# Tuning a minibinder against RNA polymerase subunit sigma-24

The target is RNA polymerase subunit sigma-24 from Alphaproteobacteria.

Target sequence: MPRASRLSESEKEDSLLAIDARNGSQSAFNRLMDKHYPAVMRYLSGHVQDIDQAYDIAQDTFVAVFRNLDRYDPQRPLLAWVFVIARNKARDHHRRRKALRWVGLDGERDDFVSDAPNPEEIASSASNLERAQGLLEALPEGLRTPLLLSVTDDLSLVQIGDIMGLSAKAVEVRIYRARKFLKEQYSE

Starting binder: MSLKRKINMVDVAVFLLRIILGAFLADSSSGYSSSEKKGIAKLRRMIAQAEKAFEEYQKEYNQ

Predicted starting complex, target first:
């Protein structure tokens, strides 16, 4: 076994919970999921336009985490491994969506705007989300992914590199480029 | 839309808007253009509006 990186107290907690979950503790797995669900959901919402799709992919991510706990290395950060799974699920979703568009089976035509019973609250929240997602959608995925991961407090540049198969330096460069891209797009 | 979904949507919106704002603020040593200053002010208003909505939804949910 390679020598483990230094784990933070939060990462040590994750490793202990993951071991307990692997040994059958439902409460340990529920704690891991509750702890990390917001970060995974935020990440996925930066990749997909539909919040319901992000929710579905998040659910699939944690189902896959649960089913594959025996493959998790407790000497490595759990959250980085969870994001490997989340990224794979997001990329699978993009491939399926691209294939459906190719054959004309994209599901985007089902939207029906019938009511807005509280338009100030609903319109403001939906408008802010839609604008933010639109700006991030314009980023190439290779720049978007490291940017989204970089704002997760528990991930280092090295860990993001491990998720993406990149050096920490390459991650840093991509984050810089992503930020420059956003500045230019939003300033227009 | 359920109240829980509204809370999640607003949390995500704040997160994504702060990433975009962070792009403007990360390299500020040379100052900002007029267009950039307007963009920053608009992003801050959008974030404040979303954070207020989050607080209102969270309070309602906790009833």
């Amino acid at each position: 076994m390679p020598r483990a990186s230094r784990l933070s107290e939060s990462e040590k907690e994750d490793s202990l919970l993951a071991i307990d979950a692997r040994n059958g503790s439902q409460s340990a797995f529920n704690r891991l999921m509750d702890k990390h669900y917001p970060a995974v959901m935020r990440y996925l919402s930066g990749h997909v336009q539909d919040i319901d799709q992000a929710y579905d992919i998040a659910q699939d991510t944690f189902v896959a985490v649960f089913r594959n706990l025996d493959r998790y290395d407790p000497q490595r950060p759990l959250l980085a491994w969870v994001f490997v799974i989340a990224r794979n699920k997001a990329r699978d979703h993009h491939r399926r969506r691209k294939a459906l568009r190719w054959v004309g089976l994209d599901g985007e035509r089902d939207d029906f705007v019938s009511d807005a019973p509280n338009p100030e609250e609903i319109a403001s929240s939906a408008s802010n989300l839609e604008r933010a997602q639109g700006l991030l959608e314009a980023l190439p995925e290779g720049l978007r992914t490291p940017l989204l991961l970089s704002v997760t407090d528990d991930l280092s540049l090295v860990q993001i590199g491990d998720i993406m198969g990149l050096s920490a330096k390459a991650v840093e460069v991509r984050i810089y480029r992503a930020r420059k891209f956003l500045k230019e797009q939003y300033s227009e | 839309m359920s109240l829980k979904r509204k809370i999640n949507m607003v949390d995500v919106a704040v997160f994504l808007l702060r990433i975009i704002l962070g792009a403007f603020l990360a390299d500020s040593s040379s100052g900002y253009s007029s267009s950039e200053k307007k963009g920053i002010a608009k992003l801050r208003r959008m974030i404040a509006q979303a954070e207020k909505a989050f607080e209102e939804y969270q309070k309602e949910y906790n009833q």

Structures and outcomes alike are computed rather than measured, with each effect read from a comparison of predicted interfaces.

## The middle of helix 1 and the contact with target N128

Step 1. Evaluating D11Q+L16F+F24Y+L43F suggests poorer binding, so the starting design remains the parent, the best design so far. In it, binder D11 forms a salt bridge with target R42, L16 lies against target A132 and L136, and F24 and L43 share target Y186. The variant cannot be placed reliably; lost charge or added bulk could be responsible.

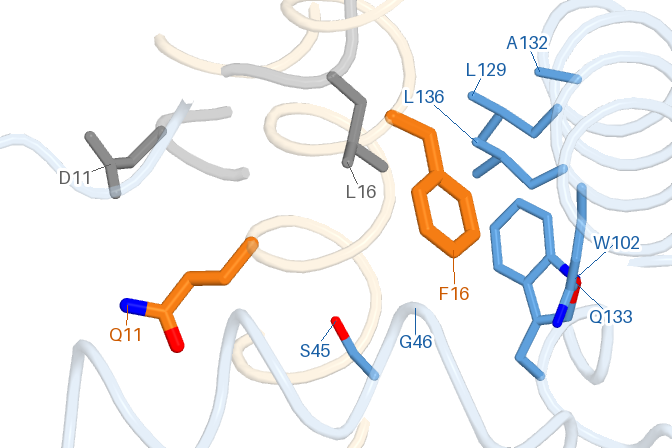
L16F and D11Q near target S45, A132 and L136, with old side chains gray, new ones orange and target residues blue. These views use one predicted model apiece and draw its polar contacts as dashes; some don't hold up in repeat predictions, and the text doesn't count them.

Step 2. Due to D11L+L17I+L43V+M46V, the predicted interaction is severely undermined. D11 again loses its charge, while beta-branched residues, which suit helices less well, replace those touching target N128 and Y186. No dependable structure emerges to separate these effects.

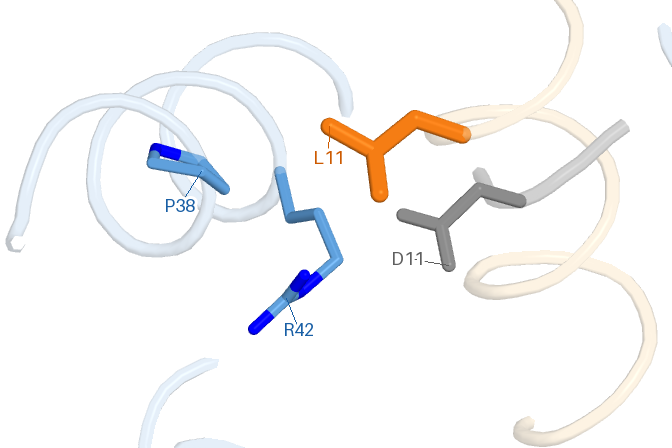
D11L beside target P38 and R42.

Step 3. By the model's reckoning, M46Q binds more strongly than the parent, and it is carried forward. On helix 2, methionine simply rests against target N128. Glutamine keeps that contact and adds hydrogen bonds to target N128 and Y186, so its amide probably suits these polar neighbors better.

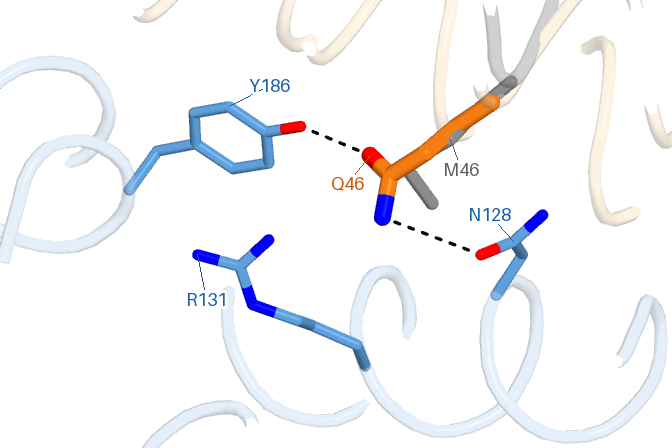
M46Q among target N128, R131 and Y186.

## The binding face of helix 1

Step 4. Variant R5Y+M9V+I19P+Q49F gives a large loss in predicted affinity and is dropped. The parent's R5 pairs with target D52, and its I19 meets target L147 and V151. Removing the charge and putting proline in a helix are both plausible causes, but there is no trustworthy pose to check.

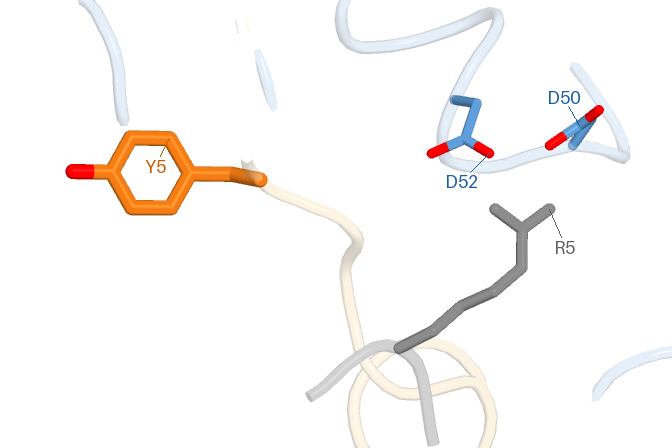
R5Y near target D50 and D52, with the variant laid onto the parent's pose.

Step 5. The binder receives L16Y+L17M+I20W+K42M, and predicted binding declines steeply. In the parent, L16, L17 and I20 all gather around target A132. Large aromatic rings may not fit there, although the variant's placement is too uncertain to show a clash.

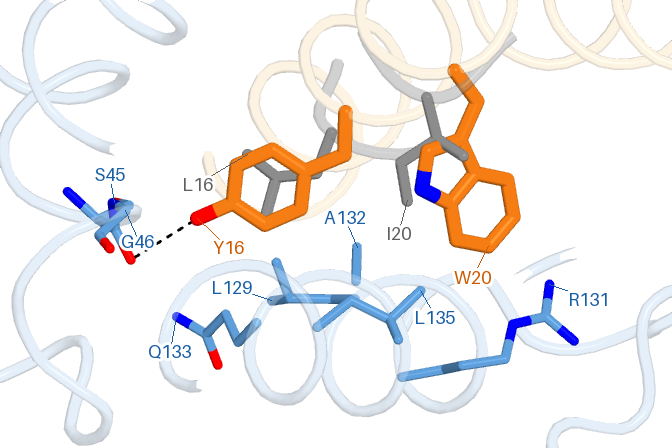
L16Y and I20W around target L129, A132 and L135.

Step 6. Where D11G+A13V is made, modelled affinity slips. Binder V13 keeps alanine's contact with target L129 and adds S125, while position 11 only grazes target R42 before and after. These contacts don't explain the decline; glycine may destabilize the helix.

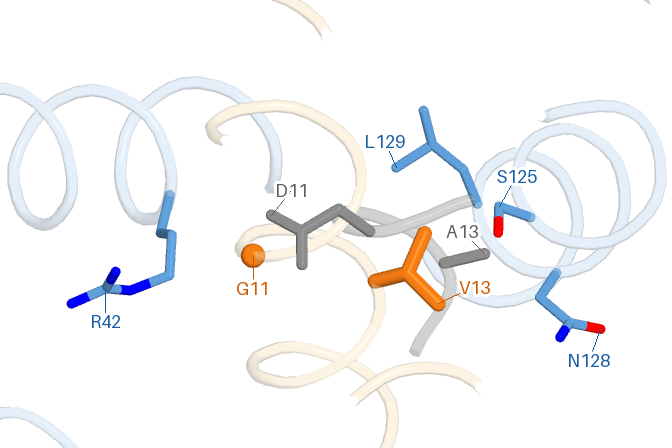
A13V and D11G with target R42, S125 and L129.

Step 7. Assessing F15V+I19S+F24E+K42V points to much poorer predicted binding. The parent sets F15 against target R42, I19 against target L147 and V151, and F24 against target K183 and Y186. Smaller or polar replacements probably strip away much of this packing, though the variant has no reliable pose.

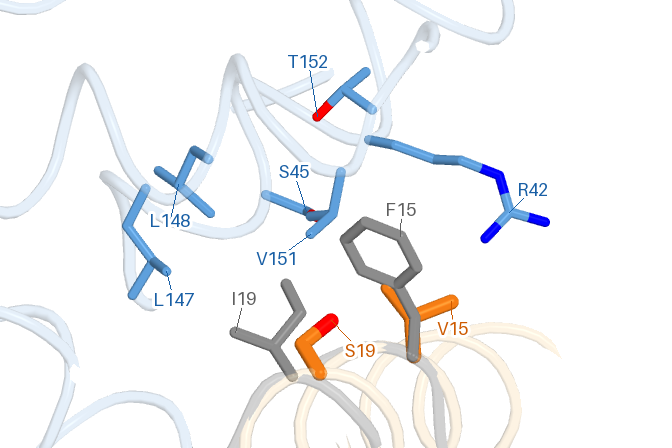
F15V and I19S laid onto the parent's pose, near target R42, L147 and V151.

Step 8. With F15E alone, the computed interaction is undermined. Glutamate still lies against target R42 and even forms a salt bridge with it, but binder V12 loses target S45, and Q46 loses contacts with target N128. An extra charge pair apparently cannot replace the ring's broad surface.

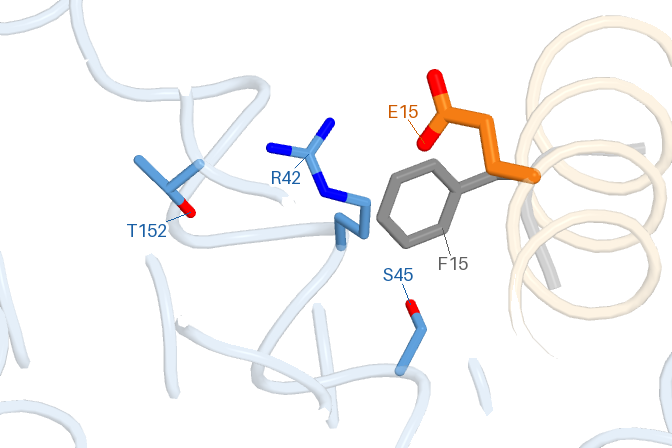
F15E beside target R42, S45 and T152.

## Around target S125, N128 and I51

Step 9. The model rates A53E a stronger binder, making it the new parent. Alanine, late in helix 2, hardly reaches target S125, whereas the longer glutamate accepts a hydrogen bond from it, which likely explains the gain. Elsewhere, binder N8 picks up target Y55 and I20 loses target L135.

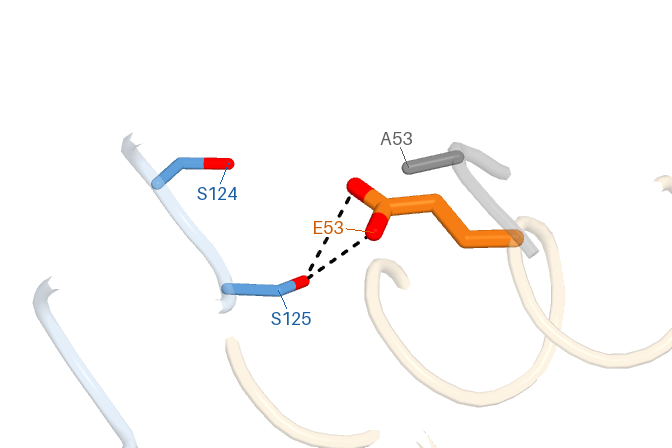
A53E next to target S124 and S125.

Step 10. The reversion Q46M brings a loss in predicted affinity, so glutamine stays. Methionine still touches target N128 but gives up the hydrogen bond, supporting the reading of step 3.

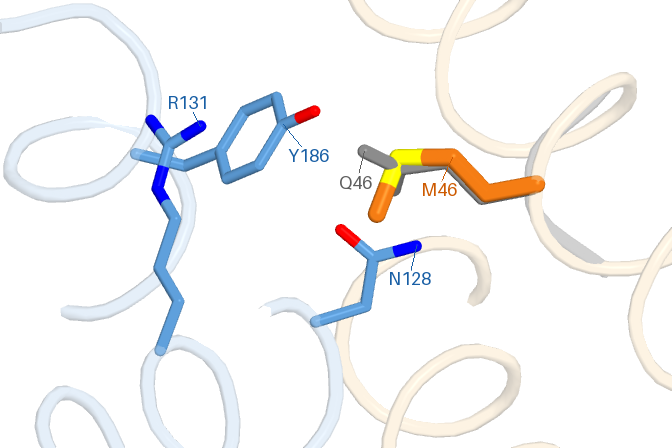
Q46M among target N128, R131 and Y186.

Step 11. The change is M9V, and predicted binding stays about the same, so the parent keeps M9. Methionine spans target S125, A126 and L129; valine touches target I51 and A126. This helix 1 position seems to accept either hydrophobic shape, which suggests M9V was not the main problem in step 4.

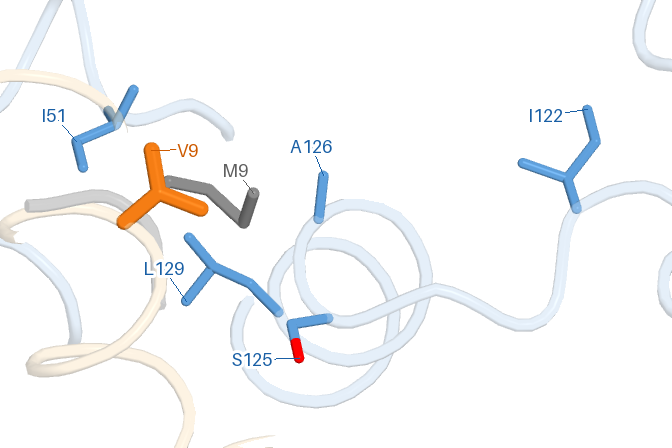
M9V with target I51, S125, A126 and L129.

Step 12. With N8M+V10L in place, expected affinity climbs, and both changes are kept. Binder position 8 trades a hydrogen bond and packing with target Y55 for nonpolar contacts with target M41 and I51. L10 just brushes target S125, where V10 had no lasting partner. M8 looks the likelier contributor, but neither is tested alone.

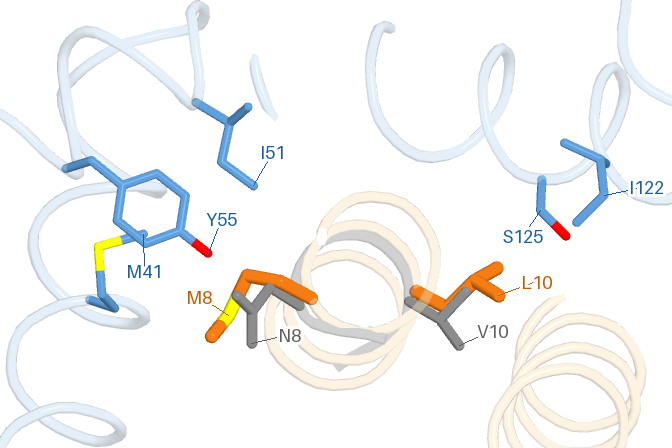
N8M and V10L near target M41, I51, Y55 and S125.

## Around target Y186

Step 13. Evaluating K42E suggests poorer binding. Lysine, on helix 2, leans on target Y186, whereas glutamate leaves it and only skims target N128. Binder E53 also loses its hydrogen bond to target S125. Either loss could matter.

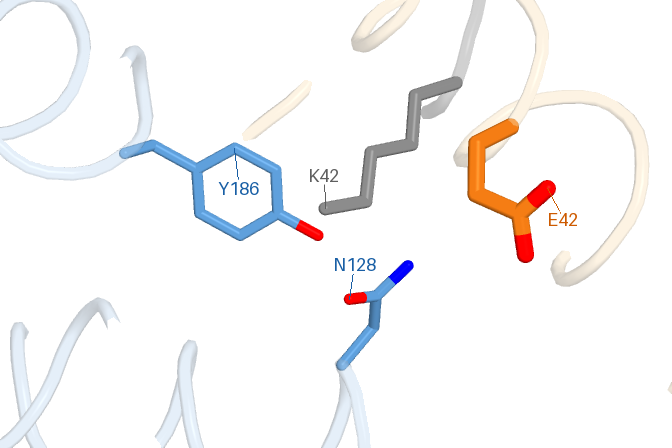
K42E with target N128 and Y186.

Step 14. Due to I20E+L43I+Q49H+E53N, the modelled interaction is weakened. Polar contacts do form: binder E20 pairs with target R131, and H49 and N53 both bond to the backbone of target E121. I43 keeps leucine's contact with target Y186. However, position 20 leaves target A132 and F24 leaves target K183. Putting a charge in a largely nonpolar patch may cost more than the new bonds return.

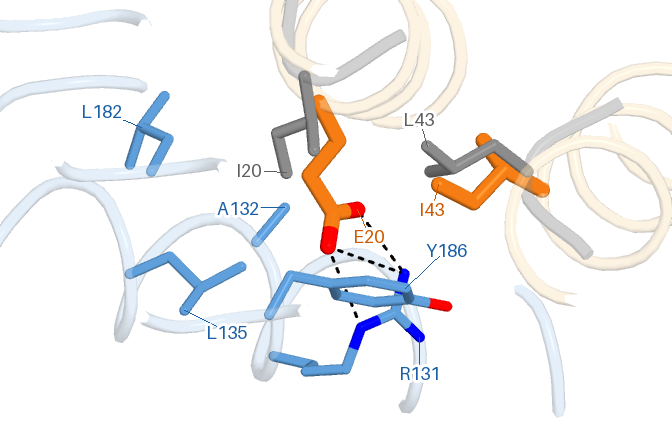
I20E and L43I near target R131, A132, L135 and Y186.

Step 15. By the model's reckoning, A26D+G39S+K42E+Q46M is a stronger binder, and all four changes are carried forward. Binder S39 settles against target Y186, which glycine scarcely reached, and position 42 switches from packing against that tyrosine to hydrogen bonding with it. M46 retains target N128 without glutamine's hydrogen bonds, and loop residue 26 lets go of target R179.

K42E and Q46M each fare worse alone, so context matters. Perhaps E42 takes over the bond to target Y186 that Q46 vacates, or S39 and D26 compensate; no variant settles it.

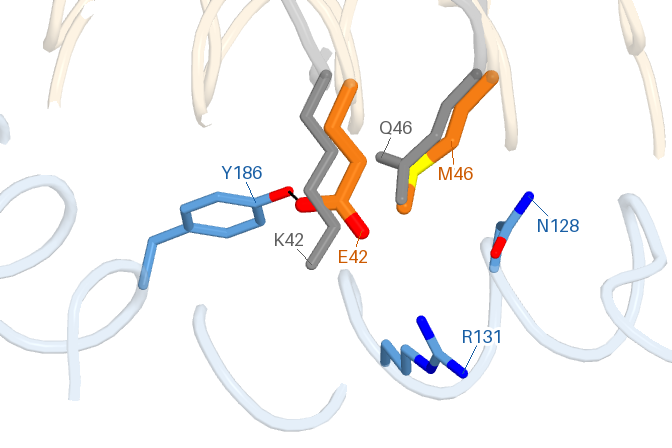
Q46M and K42E among target N128, R131 and Y186.

## Around target L129 and S45

Step 16. Variant A13L+S28P+E36D+A48E comes out roughly level in predicted affinity and is not adopted. Binder L13 extends from target L129 to S125 and N128, D36 preserves the salt bridge to target K183, and positions 28 and 48 make no stable contact either way. Binder R5 and M8 lose target Y55, possibly offsetting the additions.

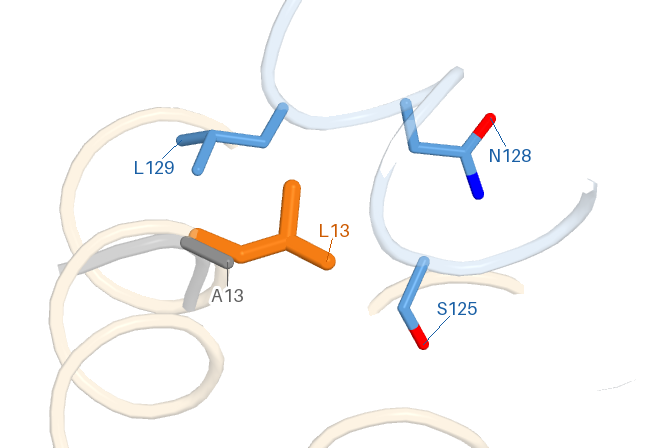
A13L beside target S125, N128 and L129.

Step 17. The binder receives V12R+M46T, and predicted binding declines. V12 nestles among target R42, S45 and L129, whereas arginine bonds to the backbone of target S45 and Q49. T46 replaces packing with a hydrogen bond to target N128. The binder shifts, and its R5, M8 and M9 each lose a contact. Arginine may be too long here, though its effect is not isolated.

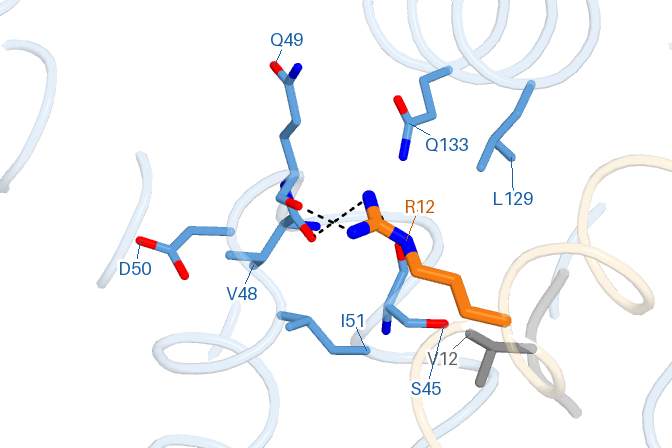
V12R near target S45, Q49, I51 and L129.

## The whole interface

The best design comes from step 15 and is predicted to bind far better than the start, with a confidently modelled interface. It carries N8M+V10L+A26D+G39S+K42E+A53E, with position 46 back at methionine.

Final binder: MSLKRKIMMLDVAVFLLRIILGAFLDDSSSGYSSSEKKSIAELRRMIAQAEKEFEEYQKEYNQ

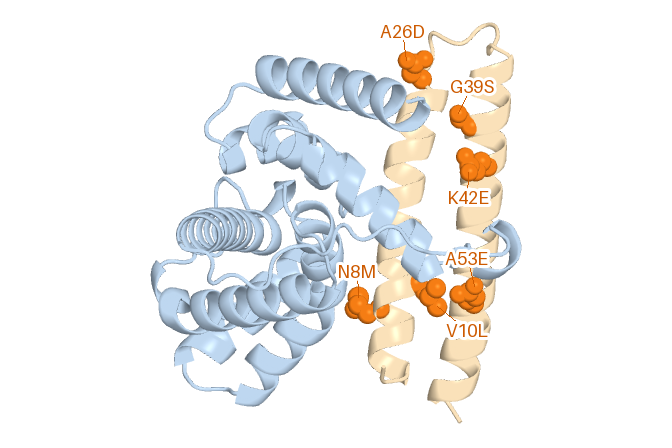
The final complex, with the target pale blue, the binder pale orange and side chains that differ from the start as orange spheres.

The predictions favor a hydrophobic face on helix 1: M8 and M9 by target I51, a compact V12, an aromatic F15 against target R42, aliphatic L16, I19 and I20, and F24 against target K183 and Y186. Salt bridges flank it, from binder R5, D11 and E36 to target D52, R42 and K183 respectively.

On helix 2, they favor S39, E42 and L43 around target Y186, and a hydrogen bond acceptor at 53 that reaches target S125. Positions 42 and 46 are best chosen together: glutamine is preferred at 46 alongside K42, while E42 with M46 comes out ahead in a design that also has D26 and S39.

They disfavor exchanging F15 for glutamate, even with a salt bridge gained. Judging only from combined changes, they also argue against proline or glycine within helix 1, bulky rings at 16 and 20, and polar or charged residues at 12, 19, 20 and 24.